Interviewer: Which surface of the target does this binder cover?

Designer: The target is a carboxymuconolactone decarboxylase family protein, possibly one domain of it. The binder, a 90-residue minibinder, covers a patch built from helices and the loops between them. Arginines and glutamates give the patch charge, while alanine, leucine, glycine and proline offer nonpolar surface. Everything said here about structures and binding is computed, not measured.

Interviewer: These are the sequences, each numbered from its first residue.

Target sequence: MNNNTTTTPTTTTHPPNIREQHGAEVMRTLGIDPDGIVAGMAPLDERFGHTIVEYVFGEIVGRPELDLRTRQLATLAILTTLGGCEAQLELHLAATLRAGATRSEIVALLTHVSAYAGIPRVMNALNVAKRVLPPAADGPSTT
Starting binder sequence: VSLFDDDDDDDEIADELVELTLDAIDEAKEKLAELGDDDEDLKRRFNITIGLTTEDNLRRIAENNPNGIEGLRDLLAIARFFLAEIERRQ

Computed backbone of the complex, before any changes:
Amino acid sequence: MNNNTTTTPTTTTHPPNIREQHGAEVMRTLGIDPDGIVAGMAPLDERFGHTIVEYVFGEIVGRPELDLRTRQLATLAILTTLGGCEAQLELHLAATLRAGATRSEIVALLTHVSAYAGIPRVMNALNVAKRVLPPAADGPSTT
Amino acid sequence: VSLFDDDDDDDEIADELVELTLDAIDEAKEKLAELGDDDEDLKRRFNITIGLTTEDNLRRIAENNPNGIEGLRDLLAIARFFLAEIERRQ
């Protein structure tokens, strides 16, 4: 029966949590919407949405020892190897571009995985990449 | 002297690529808003892939990466790919 005076509410702003603020900044740098992640989880478990922002992005991905570009490339390799993560892979392919990896580096990383984790999962990942990375028109017509 | 010239040329190229990419994204957003509900997958892919890209994202690519110009060209190509796909649906 403690503390029945609800504060103003629900969960819309949490300014004092430094880890969540850092996570949101990292996500925005990657072009991932932190409020969208929280809203997407809200029908089932909004706290888990905040956990993703705070822990994954604020505590782990946002650490300075390894730059975001390198971290995103590693994330692509992990999601590819796990398989069944196509929605997350699609999101992280786009984030990897925004972190500064090139199309050719991403394709090279995905095919690199096949040497160590097998071709079928990489073929699935390449099918996801076709939706994010349009056909290789690396010739002069990109303008 | 040539060091300065090389750096200035890269800065000018990066500025142009940023502007072209933002212009392509903005035009794609305007045209995407005119499409109906039948194109929901295209709208979702556009937003995930390029539509949420900001000017700050693009400028950090140029500033923070040795291959930043190539990365910007890739993003411009993606923005133009989606713009053309959207126009085909109109």

The starting design is the first reference. Take a design with four swaps: Ile50 to Val, Thr53 to Arg, Glu70 to Leu and Leu75 to Met. Which way does binding go?

Designer: In the reference, Thr53, in a binder loop, hydrogen-bonds to the target's Arg98, and Ile50 sits lightly against the same arginine. On helix 4, Glu70 packs against the target's Thr102 and hydrogen-bonds to Ser104, and Leu75 packs on Leu97. With the swaps, binding is predicted to deteriorate sharply, so the reference stays. The model gives no trustworthy placement, so new contacts can't be read. One likely factor is Arg53, which brings a positive charge to the target's positive Arg98, but the four swaps can't be separated.

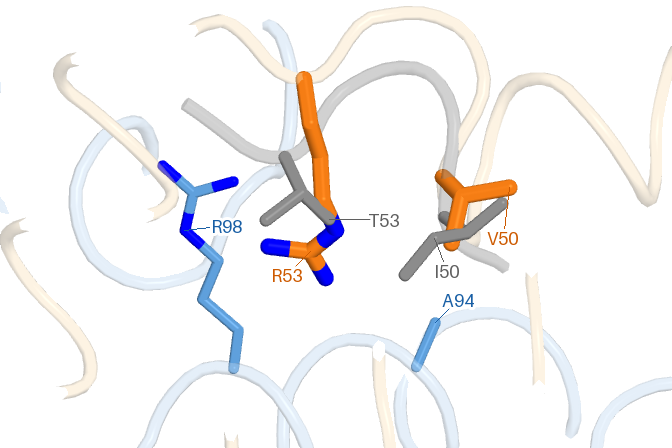
Thr53 to Arg and Ile50 to Val near the target's Ala94 and Arg98, with old side chains gray, new ones orange and target residues blue. Here and below, any dashes link polar atoms that lie close in one sampled model; the text follows the consensus of the predictions, so the two can differ.

Interviewer: Next, Leu52 to Ile, Glu70 to Arg, Ala77 to Val and Phe82 to Ile. Would the binder hold the target more firmly?

Designer: Leu52 lies lightly against the target's Gly31 and Arg98, Glu70 has its Thr102 and Ser104 contacts, Ala77 has no steady partner, and Phe82 just reaches Arg131. The prediction is no, about as firmly as before, and the swaps are not kept. Ile52 packs against Arg28, Gly31, Ile32 and Asp33, with a backbone-to-backbone hydrogen bond to Gly31. Arg70 still packs on Thr102 but drops the Ser104 bond. Val77 makes only slight contact with Pro135 and Ala137, and Ile82 makes none that lasts. Elsewhere, Thr49 stops packing on Val132, Thr53 loses its bond to Arg98, and Asn57 loses one to the backbone of Thr29. Gains and losses may simply offset each other.

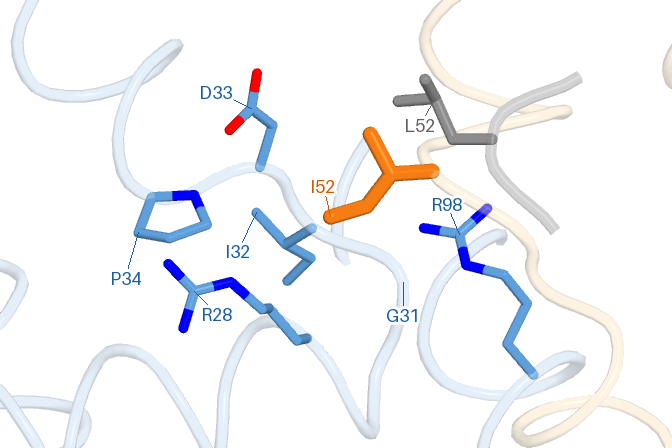
Leu52 to Ile near the target's Arg28, Gly31, Ile32, Asp33, Pro34 and Arg98.

Interviewer: Now a single swap, Ala84 to Glu. Does it make the binder stick better?

Designer: Ala84 is on helix 4 and has no steady contact with the target. Predicted binding stays roughly where it was, and the reference is unchanged. Glu84 finds no partner either, which probably explains the flat result: its new charge has nothing on the target to work with.

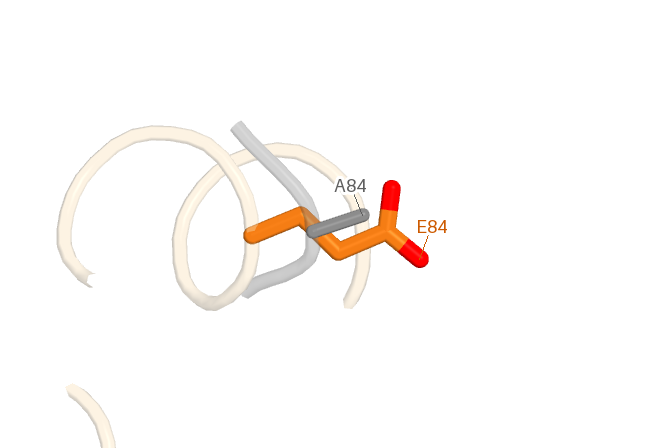
Ala84 to Glu, with no target residue close enough to be drawn.

Interviewer: Four more on helix 4: Glu70 to Asp, Asp74 to Glu, Ile78 to Ala and Arg80 to Asp. What direction does binding take?

Designer: Glu70 touches Thr102 and Ser104. Asp74 packs on the target's Arg103 and its side chain hydrogen-bonds to that residue's backbone. Ile78 packs on Pro134, and Arg80 only grazes Thr142 and Thr143. Binding is predicted to weaken, and the reference stands. No reliable arrangement emerges, so the new contacts are unknown. Ala78 has less nonpolar surface to offer Pro134, which may contribute, though nothing here isolates it.

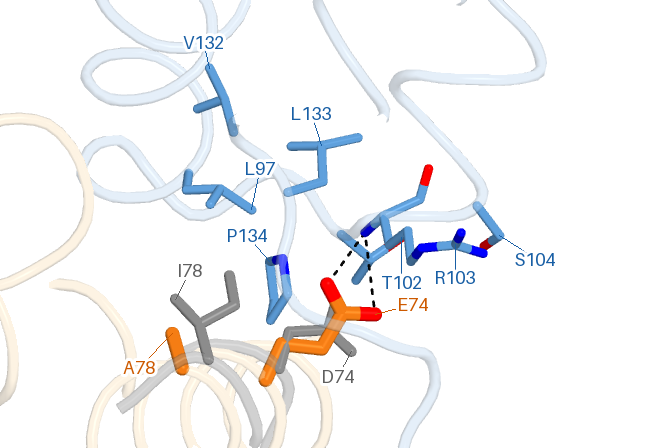
Asp74 to Glu and Ile78 to Ala near the target's Leu97, Thr102, Arg103, Ser104, Val132, Leu133 and Pro134.

Interviewer: Gly71 to Ala, alone. Would that hold the target more firmly?

Designer: Gly71, also on helix 4, only brushes the target's Thr102. The prediction is yes, more firmly, and Ala71 enters the reference. It packs on Gly100, while the binder's Asn65 trades its own packing on Gly100 for a hydrogen bond to that residue's backbone. As this is the only swap, the predicted gain belongs to it. The likely reason is the added methyl group, a little nonpolar surface where glycine had none.

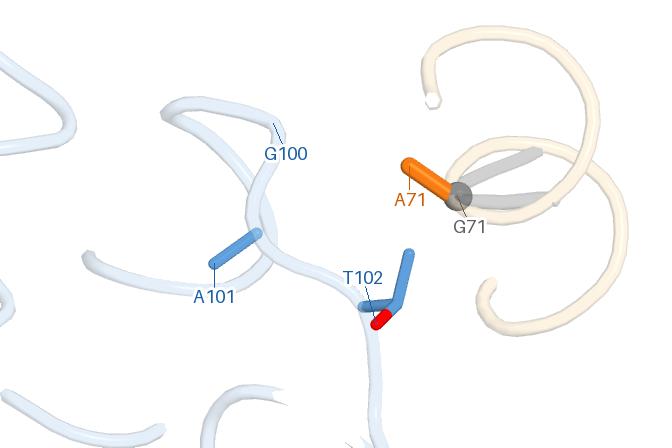
Gly71 to Ala near the target's Gly100, Ala101 and Thr102.

Interviewer: On that reference, Lys29 to Asn, Ile48 to Gln, Ile78 to Val and Phe81 to Trp. Does this set improve binding?

Designer: Lys29, on helix 1, touches nothing. Ile48, on helix 2, hydrogen-bonds to Arg98 through its backbone. Ile78 packs on Leu97 and Pro134, and Phe81 packs on Pro134. Binding is predicted to improve, and all four swaps are carried forward. Trp81 now packs along Arg131, Val132, Leu133, Pro134 and Pro135. Gln48 keeps the backbone bond and packs on Leu91. Val78 keeps Pro134 but loses Leu97, and Asn29 remains without contact. Nearby, Asp41 forms a salt bridge with Arg131, Arg45 comes close to that same positive charge, and Thr49 packs on Ala94. The hydrogen bonds from Asn65 to Gly100 and from Glu70 to Ser104 disappear. Tryptophan's larger aromatic surface probably helps, but the four swaps share the credit.

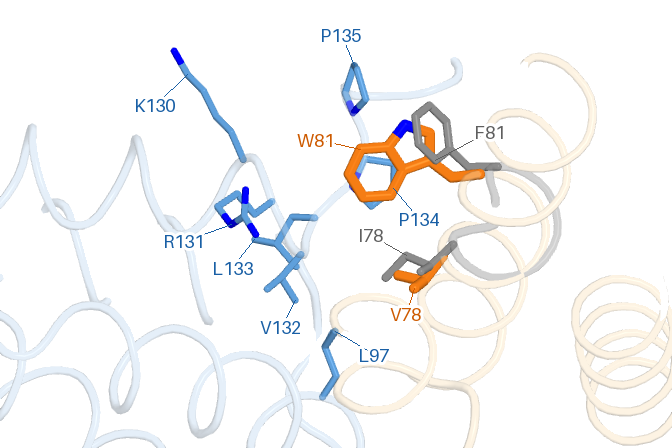
Phe81 to Trp and Ile78 to Val near the target's Leu97, Lys130, Arg131, Val132, Leu133, Pro134 and Pro135.

Interviewer: Asp41 to Glu, Glu70 to Asn, Ala77 to Gly and Phe82 to Tyr. Which way does binding move?

Designer: Asp41 holds the salt bridge with the target's Arg131, and Glu70 packs on Thr102. Ala77 and Phe82 make only slight contact, with Pro134 and Arg131 respectively. Binding is predicted to fall a long way, and the reference stays. Glu41 and Tyr82 have no steady contact, Asn70 barely meets Thr102, and Gly77 still only skims Pro134. Trp81 also loses Arg131 and Val132, and the binder's Arg44 is no longer close to Arg131. Glutamate has the same charge as aspartate but a longer side chain, so charge alone may not be enough at position 41.

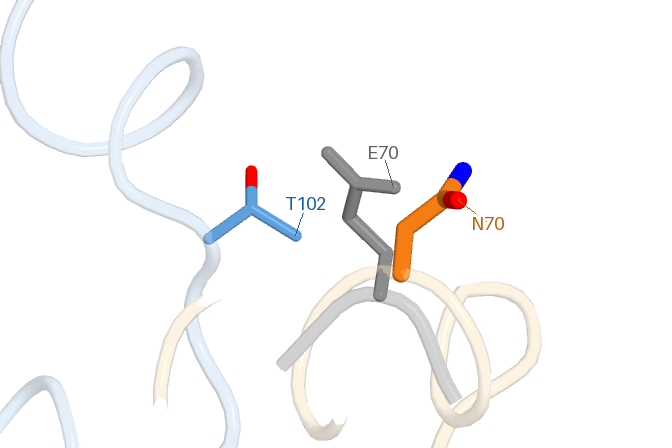
Glu70 to Asn near the target's Thr102.

Interviewer: Arg45 to Glu with Ile50 to Leu. Would the grip be firmer?

Designer: Arg45 packs on the target's Arg131 despite their like charges, and Ile50 sits lightly by Arg98. The prediction is no, far less firmly, so neither swap is kept. Glu45 makes no steady contact, and Leu50 sits much as Ile50 did. Asp41 loses its salt bridge, and Trp81 loses Arg131 and Val132. Simple charge pairing would have favored a glutamate near Arg131, so the contacts show what is lost without fully explaining why.

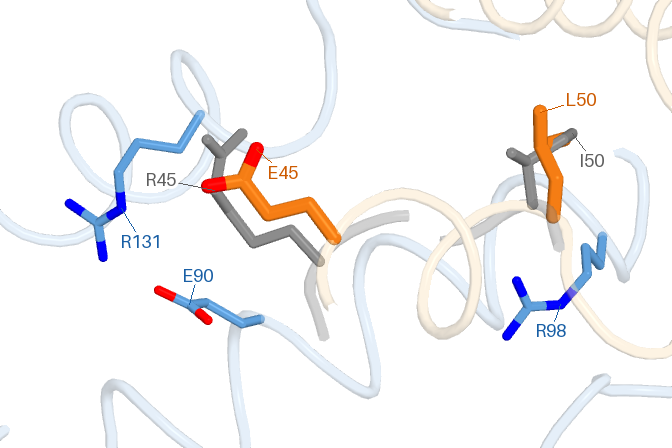
Arg45 to Glu and Ile50 to Leu near the target's Glu90, Arg98 and Arg131.

Interviewer: A milder version, perhaps: Arg45 to Gln, Ile50 to Leu, Asn57 to Ile and Asn67 to Phe. Does the binder stick better?

Designer: Arg45 and Ile50 start as before. Asn57, on helix 3, hydrogen-bonds through its side chain to the backbone of the target's Thr29, and Asn67, in a loop, hydrogen-bonds to Glu105. Binding is predicted to get worse, and the reference holds. Gln45 does bond to the backbone of Arg131, Ile57 packs on Thr29 and Arg98, and Phe67 packs on Glu105. Arg60 also gains packing on Thr29, and Pro66 on Arg69. Against that, Asp41 loses its salt bridge, Arg44 moves away from Arg131, and Trp81 stops packing on it. Nonpolar side chains at 57 and 67 give up hydrogen bonds, a plausible cost that this set can't isolate.

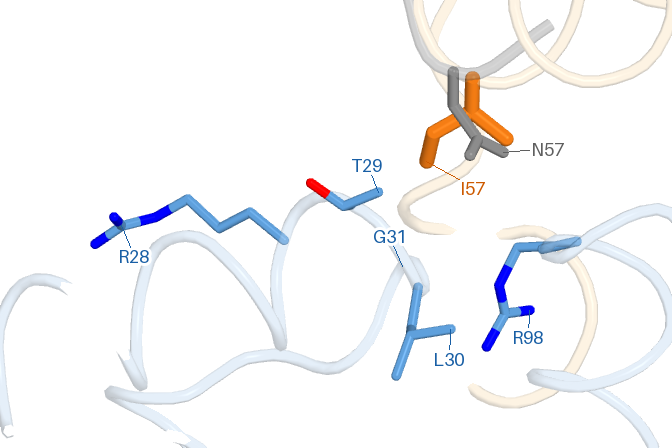
Asn57 to Ile near the target's Arg28, Thr29, Leu30, Gly31 and Arg98.

Interviewer: Position 57 again, this time Asn57 to Asp, together with Ala24 to Val. What direction?

Designer: Ala24 is on helix 1, away from the target, and Asn57 has its bond to the backbone of Thr29. Binding is predicted to improve, and both swaps join the reference. Asp57 forms a salt bridge with the target's Arg98, while Val24 still touches nothing. Gln48 gains a hydrogen bond to Glu90, Glu70 regains its bond to Ser104, and Leu75 loses its packing on Leu97. A negative charge facing Arg98 is the likely reason, though Val24 came along with it.

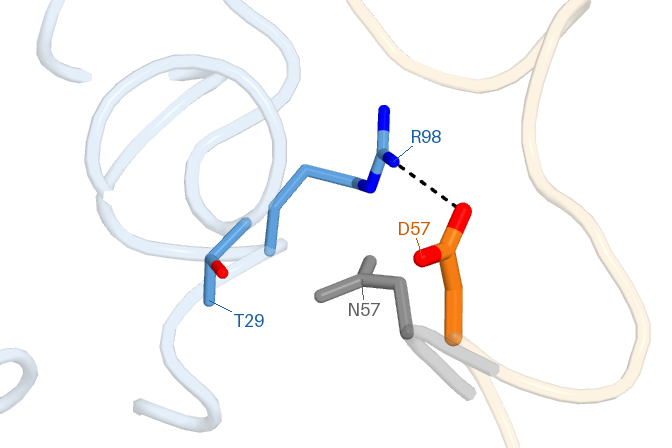
Asn57 to Asp near the target's Thr29 and Arg98.

Interviewer: Gln48 to Glu, Thr49 to Ile, Ile61 to Thr and Glu70 to Ile. Would this hold more firmly?

Designer: Gln48 hydrogen-bonds to the target's Glu90 and packs on Leu91. Thr49 packs on Ala94, Ile61 on Arg98, and Glu70 has both Thr102 and Ser104. The prediction is no, much less firmly, and the reference stays. The modelled interface is too uncertain to read. Glu48 would face Glu90 with a like charge, one possible cause among four swaps.

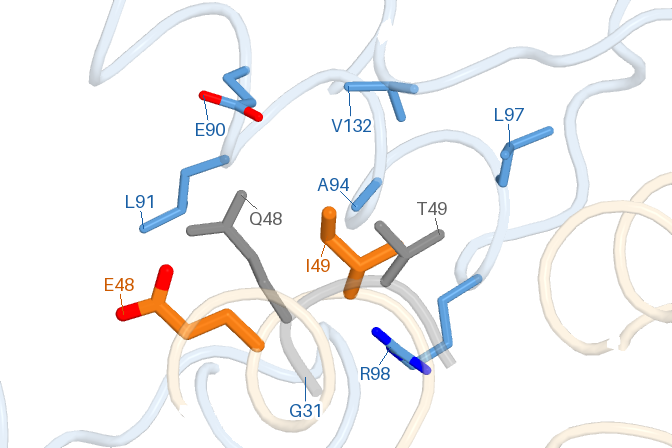
Thr49 to Ile and Gln48 to Glu near the target's Gly31, Glu90, Leu91, Ala94, Leu97, Arg98 and Val132.

Interviewer: Thr49 to Val, Ala71 to Ile, Val78 to Ile and Trp81 to Asn. Better or not?

Designer: Thr49 packs on Ala94, Ala71 on Gly100, and Val78 on Pro134, while Trp81 spans Arg131 through Pro135. Binding is predicted to be far worse, and nothing is carried forward. Again the placement can't be trusted. Asparagine is small and polar, so it can't replace tryptophan's broad aromatic surface. That may matter most, but the set doesn't prove it.

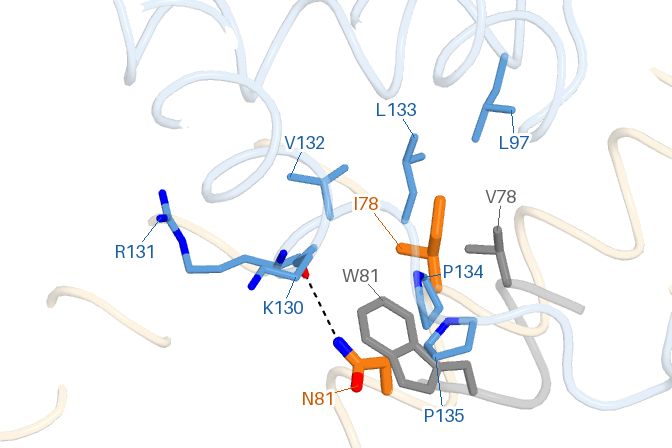
Trp81 to Asn and Val78 to Ile near the target's Leu97, Lys130, Arg131, Val132, Leu133, Pro134 and Pro135.

Interviewer: On helix 1, Glu16 to Arg and Val18 to Ile. Any change in direction?

Designer: Neither original residue has a steady target contact. No directional change is predicted, and the reference stays as it is. Arg16 and Ile18 also touch nothing, which fits the flat result.

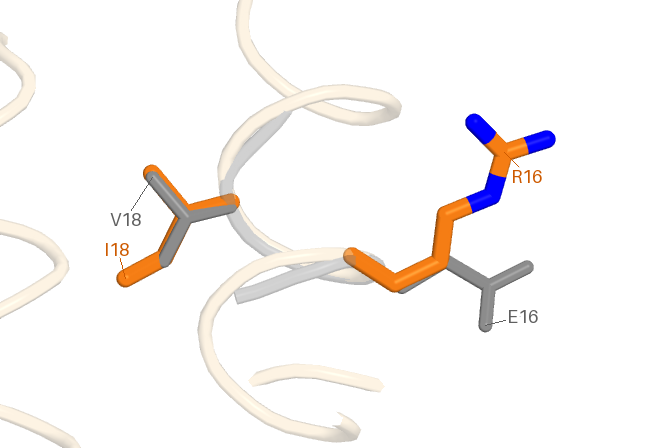
Glu16 to Arg and Val18 to Ile, with no target residue close enough to be drawn.

Interviewer: Asp39 to Ser, Asp41 to Glu, Gln48 to Asn and Trp81 to Phe. Would the binder hold on better?

Designer: Asp39, in a loop, has no contact. Asp41 pairs with Arg131, Gln48 reaches Glu90 and Leu91, and Trp81 packs along Arg131 to Pro135. The prediction is no, far less firmly, and the reference remains. Phe81 only grazes Pro134, Glu41 and Ser39 touch nothing steadily, and Asn48 lies lightly near Gly31, Ala94 and Arg98. Leu75 regains Leu97, but Arg44 and Arg45 lose their places by Arg131. Phenylalanine's smaller aromatic surface is a likely part of the loss, alongside the missing salt bridge.

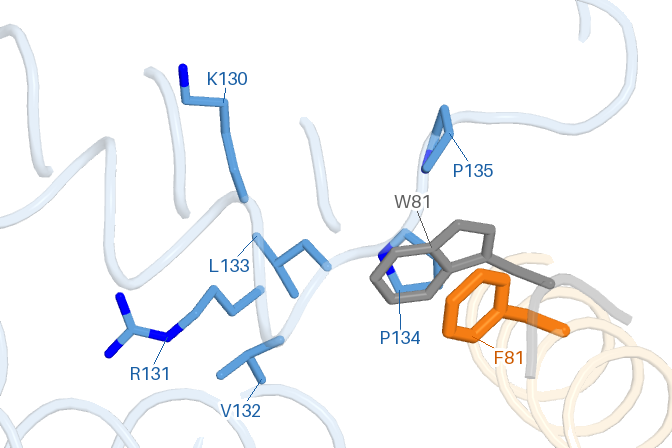
Trp81 to Phe near the target's Lys130, Arg131, Val132, Leu133, Pro134 and Pro135.

Interviewer: Pro66 to Asp and Asp74 to Ala. Does the pair help?

Designer: Pro66 barely meets the target's Arg69. Asp74 packs on Thr102 and Arg103 and hydrogen-bonds to the backbone of Arg103. Binding is predicted to worsen greatly, so the reference is kept. No dependable new contacts can be described. Alanine's side chain can't form the hydrogen bond that aspartate's does, a reasonable but unisolated explanation.

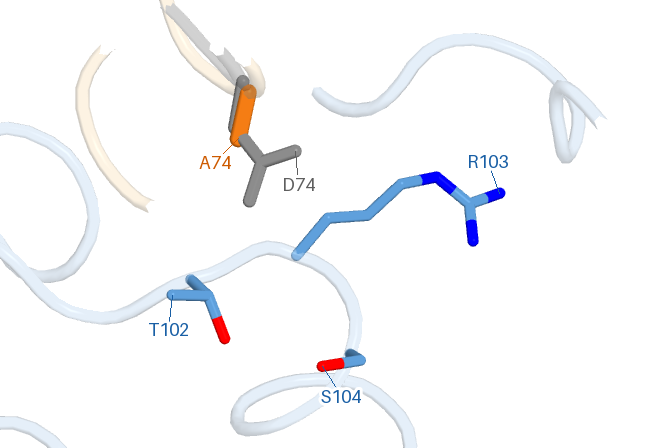
Asp74 to Ala, with the variant laid onto the earlier design's pose, near the target's Thr102, Arg103 and Ser104.

Interviewer: Asp41 to Asn and Thr53 to Ser. Which way?

Designer: Asp41 has its salt bridge with Arg131, and Thr53 packs on Arg98. Binding is predicted to drop sharply, and the reference stands. Ser53 hydrogen-bonds to Arg98, but Asn41 has no steady contact. Leu75 gains Leu97, while Arg44 and Arg45 shift away from Arg131 and Gln48 loses its bond to Glu90. Asparagine carries no charge to pair with Arg131, which probably matters more than the small change at 53.

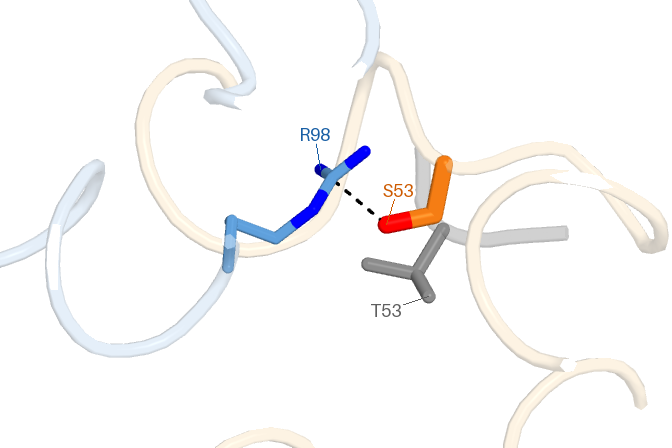
Thr53 to Ser near the target's Arg98.

Interviewer: Arg44 to Asp and Glu70 to Asp. A firmer hold?

Designer: Arg44 forms a salt bridge with the target's Glu90, though it also sits near the like-charged Arg131. Glu70 packs on Thr102 and bonds to Ser104. The prediction is no, less firmly, and neither swap is kept. Asp44 makes no steady contact, Asp70 barely reaches Thr102, and Gln48 loses its bond to Glu90. Reversing the charge opposite Glu90 is a likely cause, with the shorter Asp70 a possible second.

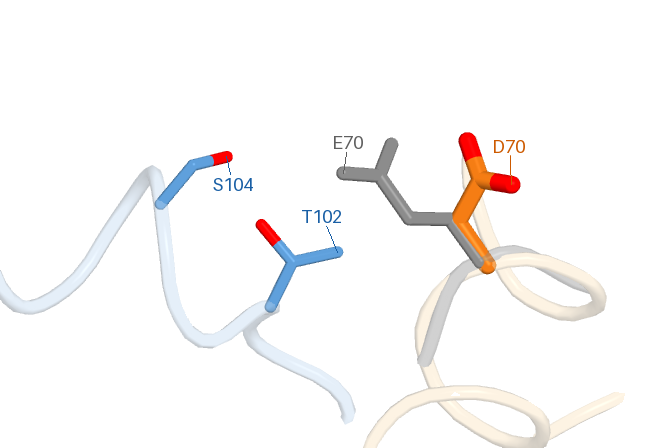
Glu70 to Asp near the target's Thr102 and Ser104.

Interviewer: Asp41 to Met, Arg45 to Phe, Arg60 to Pro and Asn67 to Met. Does this set improve binding?

Designer: Asp41 pairs with Arg131. Arg45 packs on Glu90 and Arg131 and hydrogen-bonds to the backbone of Arg131. Arg60, on helix 3, packs on Thr29, and Asn67 bonds to Glu105. Binding is predicted to be far worse, and the reference is unchanged. The model is unsure of the whole arrangement. Proline tends to disrupt a helix, so Arg60 to Pro may do harm beyond its lost contact, but the blame can't be divided.

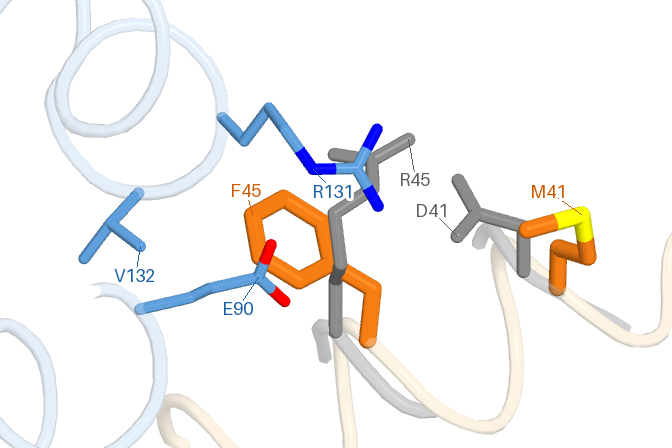
Arg45 to Phe and Asp41 to Met, with the variant laid onto the earlier design's pose, near the target's Glu90, Arg131 and Val132.

Interviewer: Asp41 to Leu, Leu75 to Ile, Val78 to Gly and Phe82 to Thr. What direction?

Designer: Asp41 has its salt bridge, and Val78 packs on Pro134. Leu75 lies lightly by Leu97, and Phe82 by Arg131 and Val132. Binding is predicted to deteriorate badly, and the reference holds. No credible set of new contacts is available. Leucine can't pair with Arg131's charge, which is probably part of it.

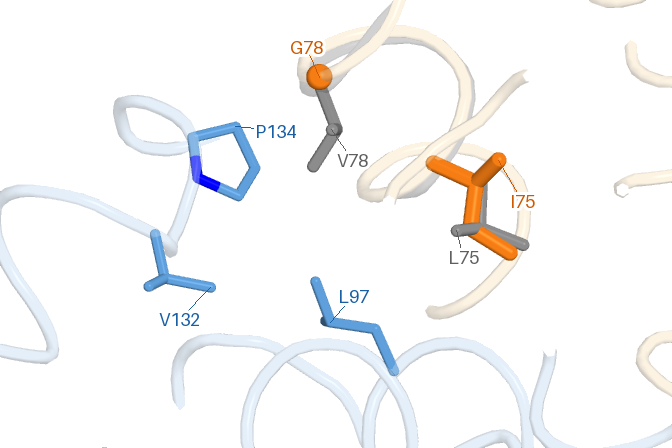
Val78 to Gly and Leu75 to Ile near the target's Leu97, Val132 and Pro134.

Interviewer: So which design finishes best?

Designer: The one that gained Val24 and Asp57, on top of Ala71, Asn29, Gln48, Val78 and Trp81. Its binding is predicted to be far better than the starting design's, with a confidently modelled interface.

Final binder sequence: VSLFDDDDDDDEIADELVELTLDVIDEANEKLAELGDDDEDLKRRFNQTIGLTTEDDLRRIAENNPNGIEALRDLLAVARWFLAEIERRQ

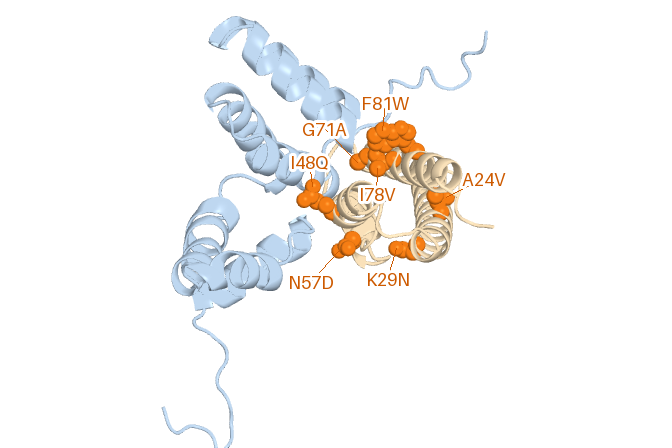
The whole final complex, target pale blue and binder pale orange, with the side chains that differ from the start shown as orange spheres.

Interviewer: What does this target want from a binder?

Designer: The predictions favor matching its charges first. Asp41 faces Arg131, and designs with Glu, Asn, Met or Leu there all fare far worse, though always with other swaps. Asp57 suits Arg98, and Arg44 suits Glu90. Arg45 is best left alone: Glu, Gln and Phe all appear in weaker designs, even though it sits near another arginine.

Next comes nonpolar cover. Position 81 favors a broad aromatic, with Trp ahead of Phe, over Arg131 to Pro135. Position 78 favors a modest nonpolar side chain against Pro134, since Ala and Gly appear only in losing sets. Ala71 beside Gly100 has the clearest support, because it was tested alone.

Polar contacts need care too. Asp74 suits the backbone of Arg103, and Gln48 suits Glu90 and Leu91. Glu70 fits Thr102 and Ser104, but less strictly, since one set with Arg there comes out level.

What to avoid is a lost or reversed charge at 41 or 44, a small or polar residue at 81, and proline within helix 3. Swaps that never reach the target, such as Ala84 to Glu, are predicted to change little.